# Substitutions in a minibinder against a Bacillales ribosomal-protein-serine acetyltransferase

The binder covers a mixed surface on ribosomal-protein-serine acetyltransferase from Bacillales. Helical stretches of the target present aromatic, small polar and acidic side chains, neighbouring loops add hydrophobic groups, a histidine and an aspartate, and a strand contributes a glutamate.

Target sequence, which may be one domain of the protein: MFTYPIDRDTSLELLQYKHAEALFYLTDTGRSYLGKWLPWVEYTKTIADTRAFIQSTLQDFAGQFGMTVVVLYRGAVAGVVAFHAFDWINMKTSIGYWLGEQYQGKGLITKAVKVLIDYAFGELRLNRIVIQAAEDNVKSWAIPERLGFTYEGTQRQNERIGNRWVDHRTYALLKEDWQPLTST

Starting binder, a helical design of 64 residues: MTYKERVLANKFRKLKFEIKYKTGAPSPEFLELFDKAFEALKKGDEKGLEKIIKIIEKKIEEMR

Computed backbone of the complex, before any changes:
């Protein structure tokens, strides 16, 4: 079990079965908002689907494949931030995230991503972190820009979501470019 | 672990993530393949792991 306090209102917790109802509720009430960008939303039809998703993320965590945390805002599940697949040969990973619509505009993802960056470079000793986001999802790619990631290009028509092609902006951060928040 | 085993493990991690991203939860068929891949990886069964990964790749292509 993993719980990490960030500030008075915000904490991170390893995604677990106890979050299933809240996470499903957030997905189910936000389908139009989330489904615009996230292909898995249409397949998450019942809480059982959410529980199966949680099972997969716990298996990934145990195997060092990835790590998925929930963002808690004042005790409520507000969204998800995750390391996707770890690349232990090239010592790199990528970070993905989503928030429920009602939790936007509070800096929650930025706070969570900072914690994951510190963990990736410090504890996991990775060298490179990628964040990729749809070109037209400005709120999503604003986060790596705000955090000092380097824009590395746009991959045209990199993903198909429903009947539309989505361009992806790719941002990367190297360990050598990261300045931990505190210094002595 | 050999370099080839590390490359195969790395590929397996990426494929497992891709399936999770596209579907939310893997089908029972994918879960069975994942279990076999994990077992092959634990045993150092490089040829077995490579074979299972090829099956996973083919099934992902069929989803596209």
């Amino acid at each position: 079990m993993f719980t990490y306090p960030i500030d008075r209102d915000t904490s991170l917790e390893l995604l677990q079965y106890k979050h299933a109802e809240a996470l499903f509720y957030l997905t189910d009430t936000g389908r139009s908002y989330l489904g615009k960008w996230l292909p898995w939303v249409e397949y998450t039809k019942t809480i059982a689907d959410t529980r199966a998703f949680i099972q997969s993320t716990l298996q990934d965590f145990a195997g060092q494949f990835g790590m998925t945390v929930v963002v808690l805002y004042r005790g409520a599940v507000a969204g998800v931030v995750a390391f996707h697949a770890f690349d232990w040969i090239n010592m790199k990973t990528s970070i993905g995230y989503w928030l429920g619509e009602q939790y936007q505009g509070k800096g929650l993802i930025t706070k969570a991503v900072k914690v994951l960056i510190d963990y990736a470079f410090g504890e996991l000793r990775l060298n490179r972190i990628v964040i990729q986001a749809a070109e037209d999802n400005v709120k999503s790619w604003a986060i790596p820009e705000r955090l000092g990631f380097t824009y590395e290009g746009t991959q045209r028509q990199n993903e198909r979501i429903g009947n539309r092609w989505v361009d992806h902006r790719t941002y990367a951060l190297l360990k050598e470019d990261w300045q931990p928040l505190t210094s002595t | 672990m050999t370099y080839k085993e590390r490359v195969l493990a790395n590929k397996f991690r990426k494929l497992k993530f891709e399936i999770k991203y596209k579907t939310g939860a893997p089908s029972p068929e994918f879960l069975e393949l994942f279990d076999k891949a994990f077992e092959a990886l634990k045993k150092g069964d490089e040829k077995g792991l490579e074979k299972i990964i090829k099956i996973i790749e083919k099934k992902i292509e069929e989803m596209r």

The binder's first helix makes most of the starting interface, running from target I89 past F65 and H84 to P39 and E159. Both the structures and the effect of each substitution on binding are computed, not measured.

## 1. R13E/K16E

R13E/K16E appears to impair predicted binding severely. In the starting design, binder R13 rests against target F65 and W88 and hydrogen-bonds to the backbone of F86. Binder K16 forms a salt bridge with target D60, hydrogen-bonds to S56 and Q59, and also meets F65.

The variant cannot be placed reliably on the target. Glutamate at 16 would probably repel D60, although the two charge reversals cannot be judged separately. The starting design stays.

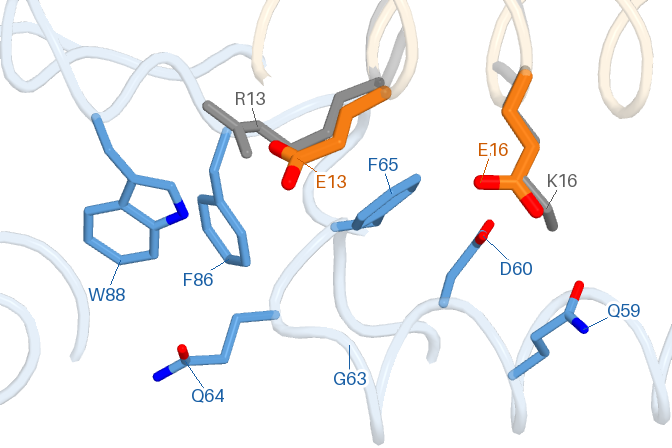
R13E/K16E laid onto the earlier design's pose, with old side chains in gray, new ones in orange and target residues, including D60, F65 and W88, in blue. Throughout, dashed lines are the polar contacts of just the one model drawn; only those that persist from model to model count as bonds in the text.

## 2. R13G/F38G

Variant R13G/F38G gives a large gain in predicted affinity. Glycine at 13 gives up the arginine's contacts and only grazes target F65 and A85. In the binder's second helix, glycine at 38 loses the phenylalanine's packing against target Q59 and F65. Elsewhere, binder Y3 now reaches target I89 and binder P26 reaches target S56, while binder K16 loses its hydrogen bond to S56.

Removing bulk near F65 may let the binder settle more comfortably, though neither substitution can take the credit alone. This becomes the best design so far.

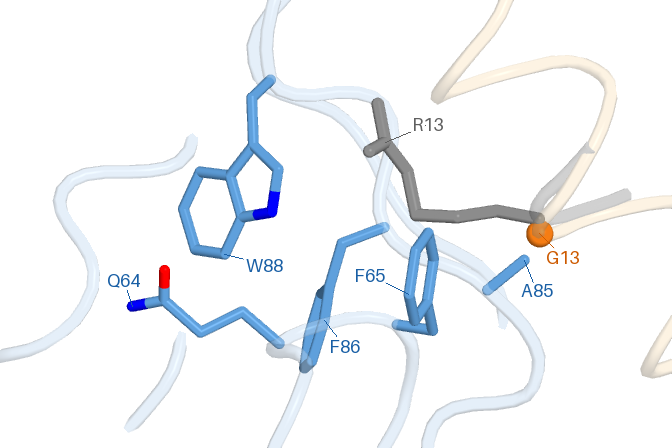
R13G beside target Q64, F65, A85, F86 and W88.

## 3. G13D/K20R

Swapped into the best design so far, G13D/K20R sharply impairs modelled binding. Before the change, binder G13 sits close to target F65 and A85, and binder K20 lies along target F53 and T57 while pairing with D60.

No dependable bound arrangement emerges afterwards. Aspartate may bury a charge beside F65, or arginine's broader tip may fit poorly despite keeping the positive charge. Neither substitution is kept.

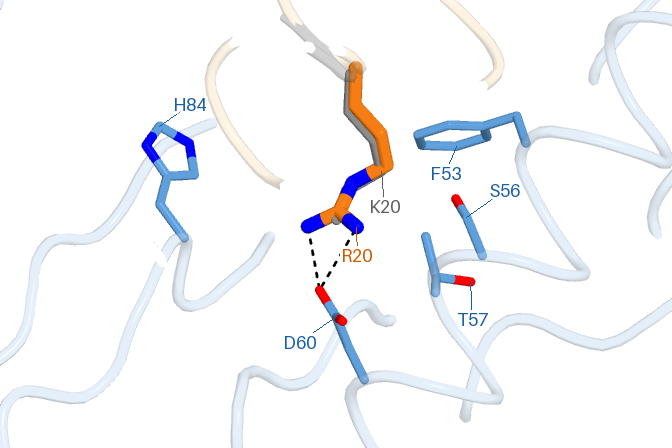
K20R among target F53, S56, T57, D60 and H84.

## 4. R6M

The charge-removing substitution R6M in the binder leaves predicted binding essentially as it is. Near the start of the first helix, methionine leans on target I89 just as arginine does. This suggests that the contact uses the flexible hydrocarbon part of the side chain and has little need of the charge. R6 is retained.

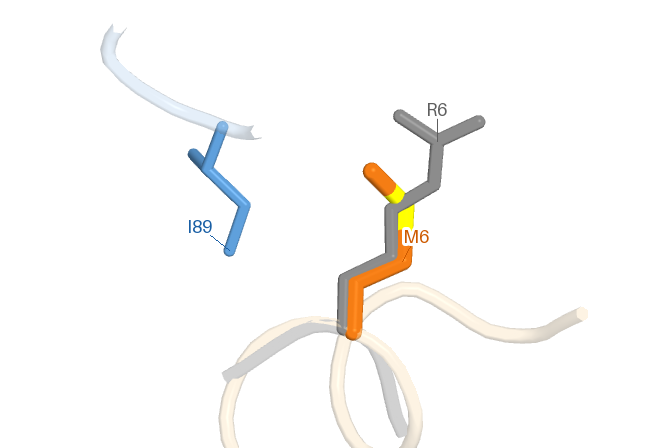
R6M next to target I89.

## 5. F17L

With F17L, the binder is predicted to grip the target much less well. Binder F17, in the first helix, lies against target H84. Leucine still touches that histidine, but binder V7 loses its contact with target I89.

A flat aromatic ring probably suits H84 better than a shorter, branched side chain, and the distant loss hints at a shift of the helix. F17 stays.

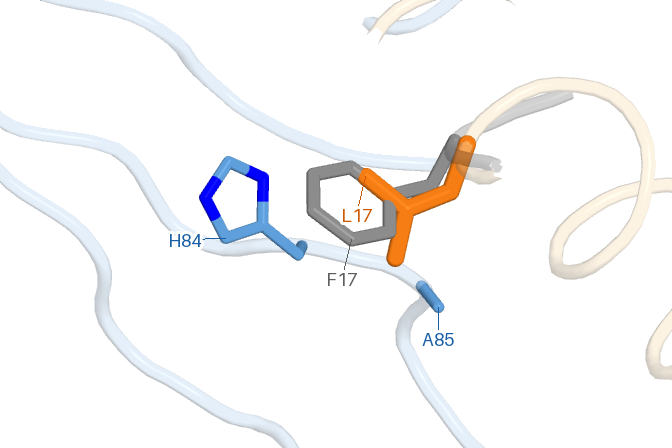
F17L with target H84 and A85.

## 6. V7Y/P26Q

Carrying V7Y/P26Q, the modelled complex appears far less stable than that of the best design so far. The substitutions affect opposite ends of the interface, where binder V7 meets target I89 and binder P26, in a loop, meets target S56.

The variant's position is too uncertain to assign new contacts. Tyrosine may be awkward beside I89, glutamine may loosen the loop, or both may contribute. The pair is dropped.

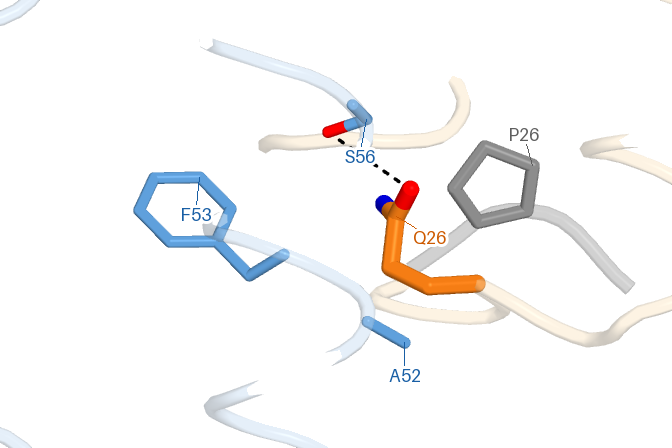
P26Q near target A52, F53 and S56.

## 7. V7R/F17Y

V7R/F17Y appears to have no appreciable effect on computed binding. Arginine at binder position 7 keeps the valine's contact with target I89. Tyrosine at 17 stays against target H84 and adds a hydrogen bond to it.

The result fits a preference for an aromatic ring at 17. The added bond brings no net benefit in this pair, though opposing effects could cancel. V7 and F17 remain.

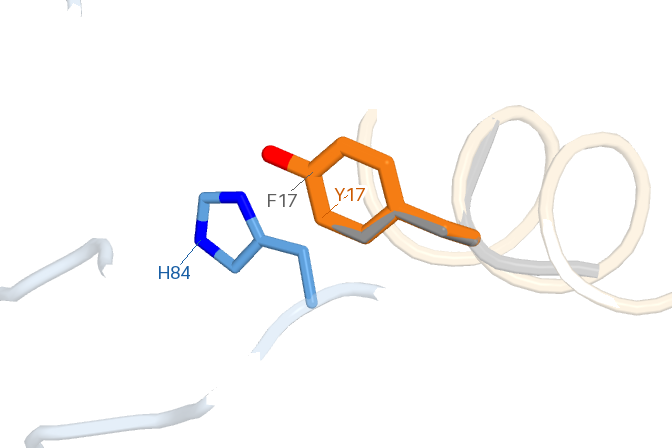
F17Y beside target H84.

## 8. Y21L/G24M

Variant Y21L/G24M shows a large loss of predicted affinity. Binder Y21, late in the first helix, lies against target P39 and E159, hydrogen-bonds to E159, and shares a backbone-to-backbone hydrogen bond with W40. Binder G24, in the following loop, brushes target W40 and F53.

The variant has no trustworthy placement. Leucine lacks both the ring and the hydroxyl of tyrosine, and methionine may crowd the target's aromatic residues, so either could be responsible. Neither is carried forward.

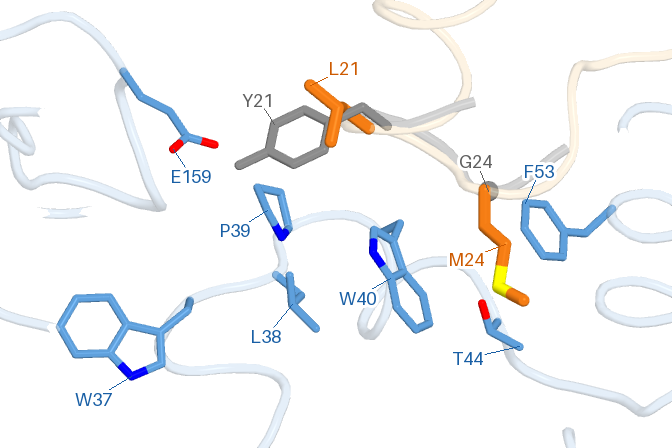
Y21L/G24M with target residues including P39, W40, F53 and E159.

## 9. R6F

Introduced into the best design so far, R6F greatly weakens predicted binding. Binder R6 contacts target I89, whereas phenylalanine contacts both I89 and W88, so the contacts alone do not explain the loss. Since methionine is tolerated here, the site may accept a flexible chain more readily than a rigid ring. R6 stays.

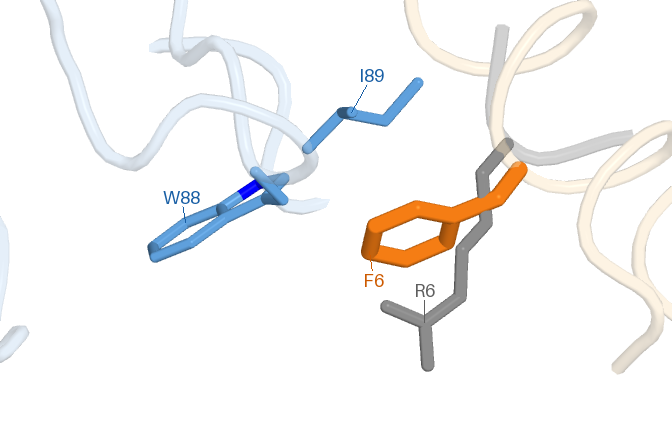
R6F alongside target W88 and I89.

## 10. Y21E

The aromatic-to-acidic substitution Y21E in the binder weakens modelled binding. The tyrosine's packing against target P39 and E159 disappears, as do its hydrogen bonds, and the new carboxylate sits near that of E159. Binder T23 gains a contact with target Y43.

Repulsion between like charges and the missing ring plausibly outweigh that gain. Y21 is kept.

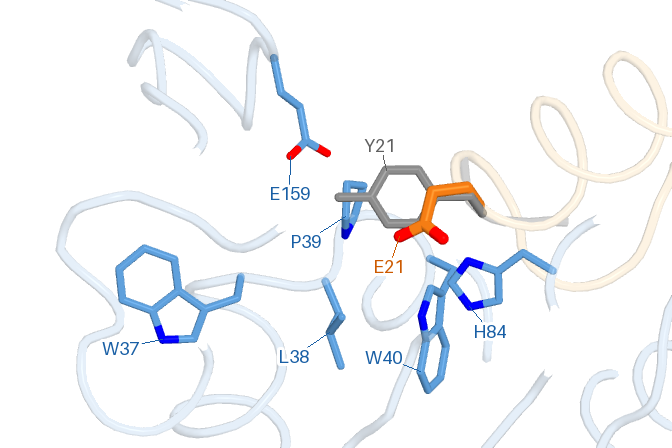
Y21E with target residues including P39, W40, H84 and E159.

## 11. T23K

With T23K, the binder is expected to hold the target less tightly. Binder T23, at the end of the first helix, only skims target W40 and Y43, while lysine makes fuller contact with Y43. Nothing in these contacts accounts for the decline, which shows that added packing need not improve a prediction. T23 remains.

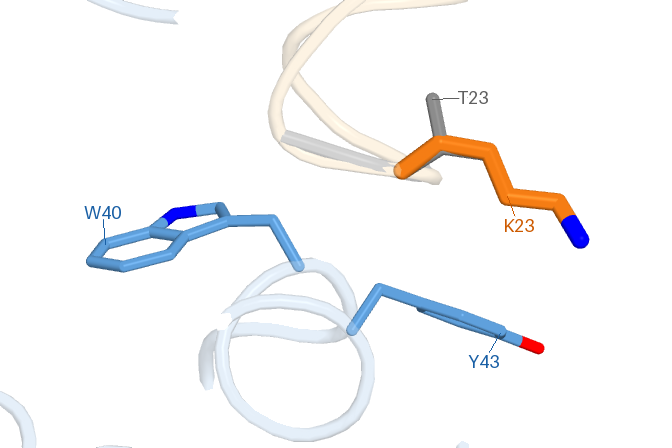
T23K near target W40 and Y43.

## 12. G13W

Carrying G13W, the computed complex appears much less stable than that of the best design so far. Binder G13 makes only glancing contact with target F65 and A85, and with tryptophan no convincing binding mode is found.

The helix probably passes too close to the target here for a large, rigid ring, whereas the original arginine could bend to fit. G13 stays.

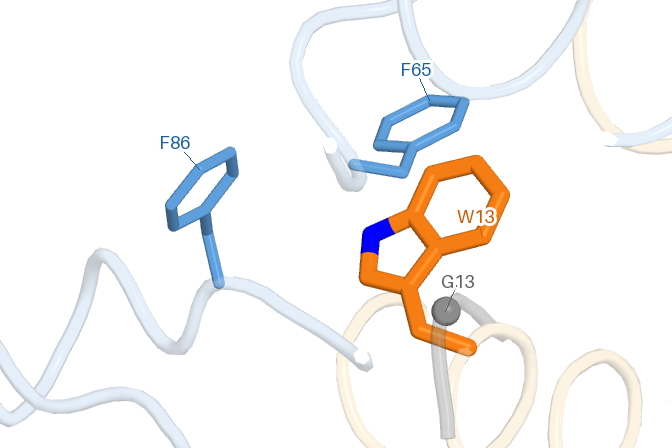
G13W beside target F65 and F86.

## 13. K14E

K14E appears to improve predicted binding. Lysine and glutamate at this position in the binder's first helix both make only marginal contact with target A85, so direct contacts do not explain the gain. The charge reversal might act through longer-range electrostatics, or ease repulsion within a helix rich in lysine and arginine. K14E joins R13G/F38G in the best design so far.

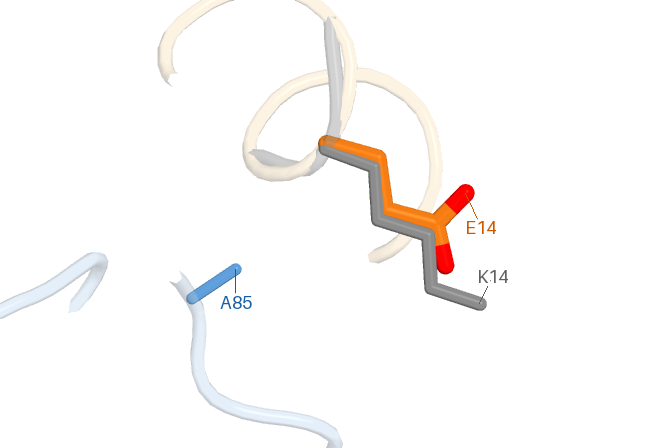
K14E next to target A85.

## 14. Y21W

Variant Y21W is about level with the best design so far in predicted affinity. Tryptophan preserves the packing against target P39 and E159, the hydrogen bond to E159 and the backbone bond with W40. It also reaches target L38, while binder K20 loses contact with target S56.

Set against the glutamate result, this suggests that position 21 suits an aromatic side chain able to donate a hydrogen bond. Y21 is retained.

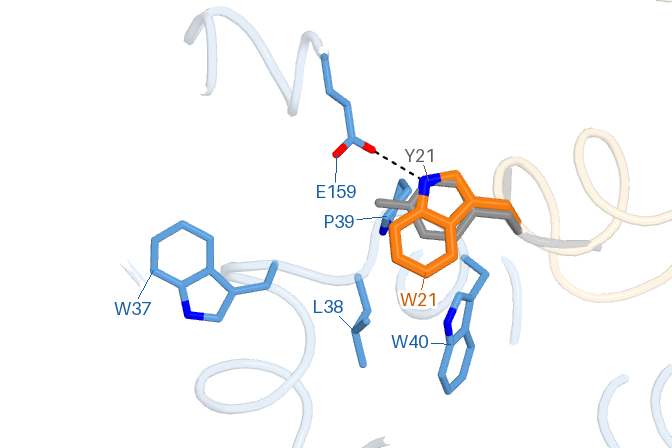
Y21W among target W37, L38, P39, W40 and E159.

## 15. P26S

Placed in the best design so far, P26S impairs computed binding. Binder P26 rests on target S56, but serine makes no lasting contact with the target, and binder K20 also parts from S56.

Proline's ring offers a small nonpolar surface and restricts the backbone, so it may both cover S56 and hold the loop in shape. P26 stays.

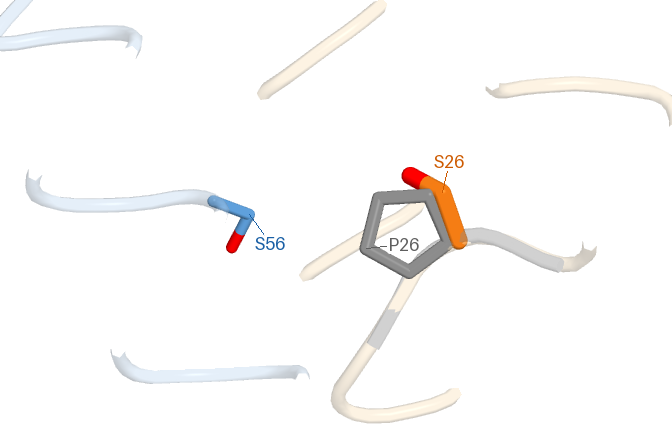
P26S beside target S56.

## 16. G38F/M63L

The double substitution G38F/M63L in the binder leaves predicted binding about where it is. Unlike glycine, the restored phenylalanine reaches target F65. Binder L41 now meets F65 too, while binder K20 loses contact with target T57. Position 63, in the binder's third helix, makes no persistent target contact as either methionine or leucine.

The tolerance of F38 hints that the earlier gain owes more to R13G, but the accompanying substitutions leave this unproven. G38 and M63 remain.

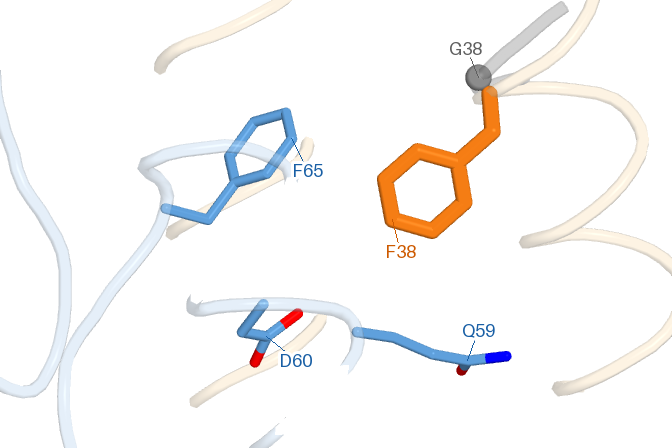
G38F with target Q59, D60 and F65.

## 17. D35N

With D35N, the binder is predicted to grip the target about as well as before. Neither aspartate nor asparagine at this site in the second helix engages the target consistently, which probably explains why removing the charge matters little. D35 is kept.

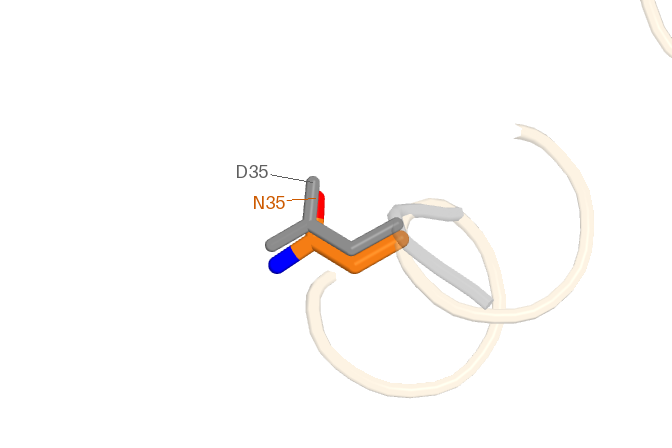
D35N, with no target residue close enough to be drawn.

## 18. K22R

Carrying K22R, the modelled complex appears about as stable as that of the best design so far. Near the end of the binder's first helix, both side chains lightly touch target P39, W40 and Y43. Binder T23 gains contact with Y43, to no evident benefit. Exchanging one long, positive side chain for another seems to matter little at this edge, and K22 stays.

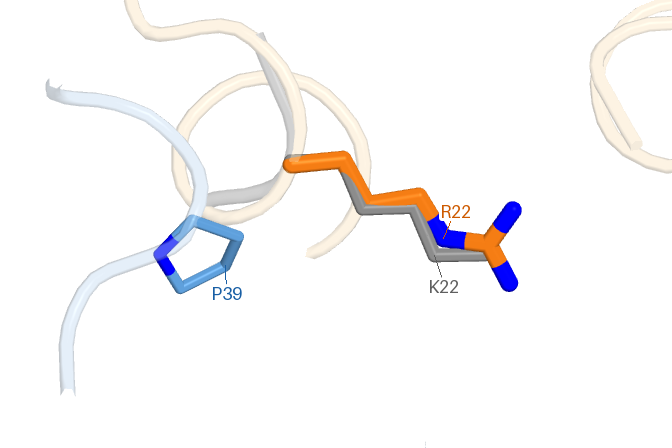
K22R next to target P39.

## The resulting design

The best design overall is R13G/K14E/F38G, whose predicted binding is far better than that of the starting design and whose interface is modelled with confidence.

Final sequence: MTYKERVLANKFGELKFEIKYKTGAPSPEFLELFDKAGEALKKGDEKGLEKIIKIIEKKIEEMR

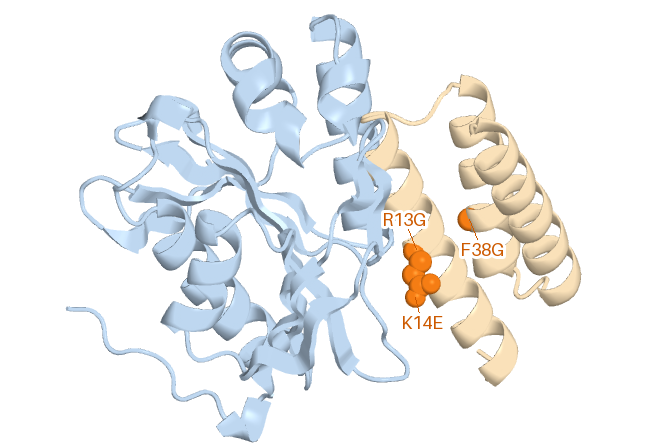
The whole final complex, with the target in pale blue, the binder in pale orange and the substituted positions of R13G/K14E/F38G as orange spheres.

## What this target wants from a binder

The predictions favor a first helix that combines nonpolar packing with well-placed polar partners. Binder Y3, R6 and V7 gather around target I89, binder N10 hydrogen-bonds to target D87, and binder F12 covers target F65. Lysines at 16 and 20 pair with target D60, though neither is tested alone.

They also favor an aromatic ring at binder position 17 against target H84, tyrosine or tryptophan at 21 against target P39 and E159, and proline at 26 against target S56. The best designs have glycine at 13, and glutamate is preferred to lysine at 14. Binder positions 22, 35, 38 and 63 tolerate the substitutions tried.

The single substitutions to avoid in the binder are phenylalanine at 6, tryptophan at 13, leucine at 17, glutamate at 21, lysine at 23 and serine at 26. Acidic residues at 13 or 16 are also suspect, on the evidence of paired substitutions. Overall, predicted binding depends more on side chains that suit the local shape and charge than on simply adding contact.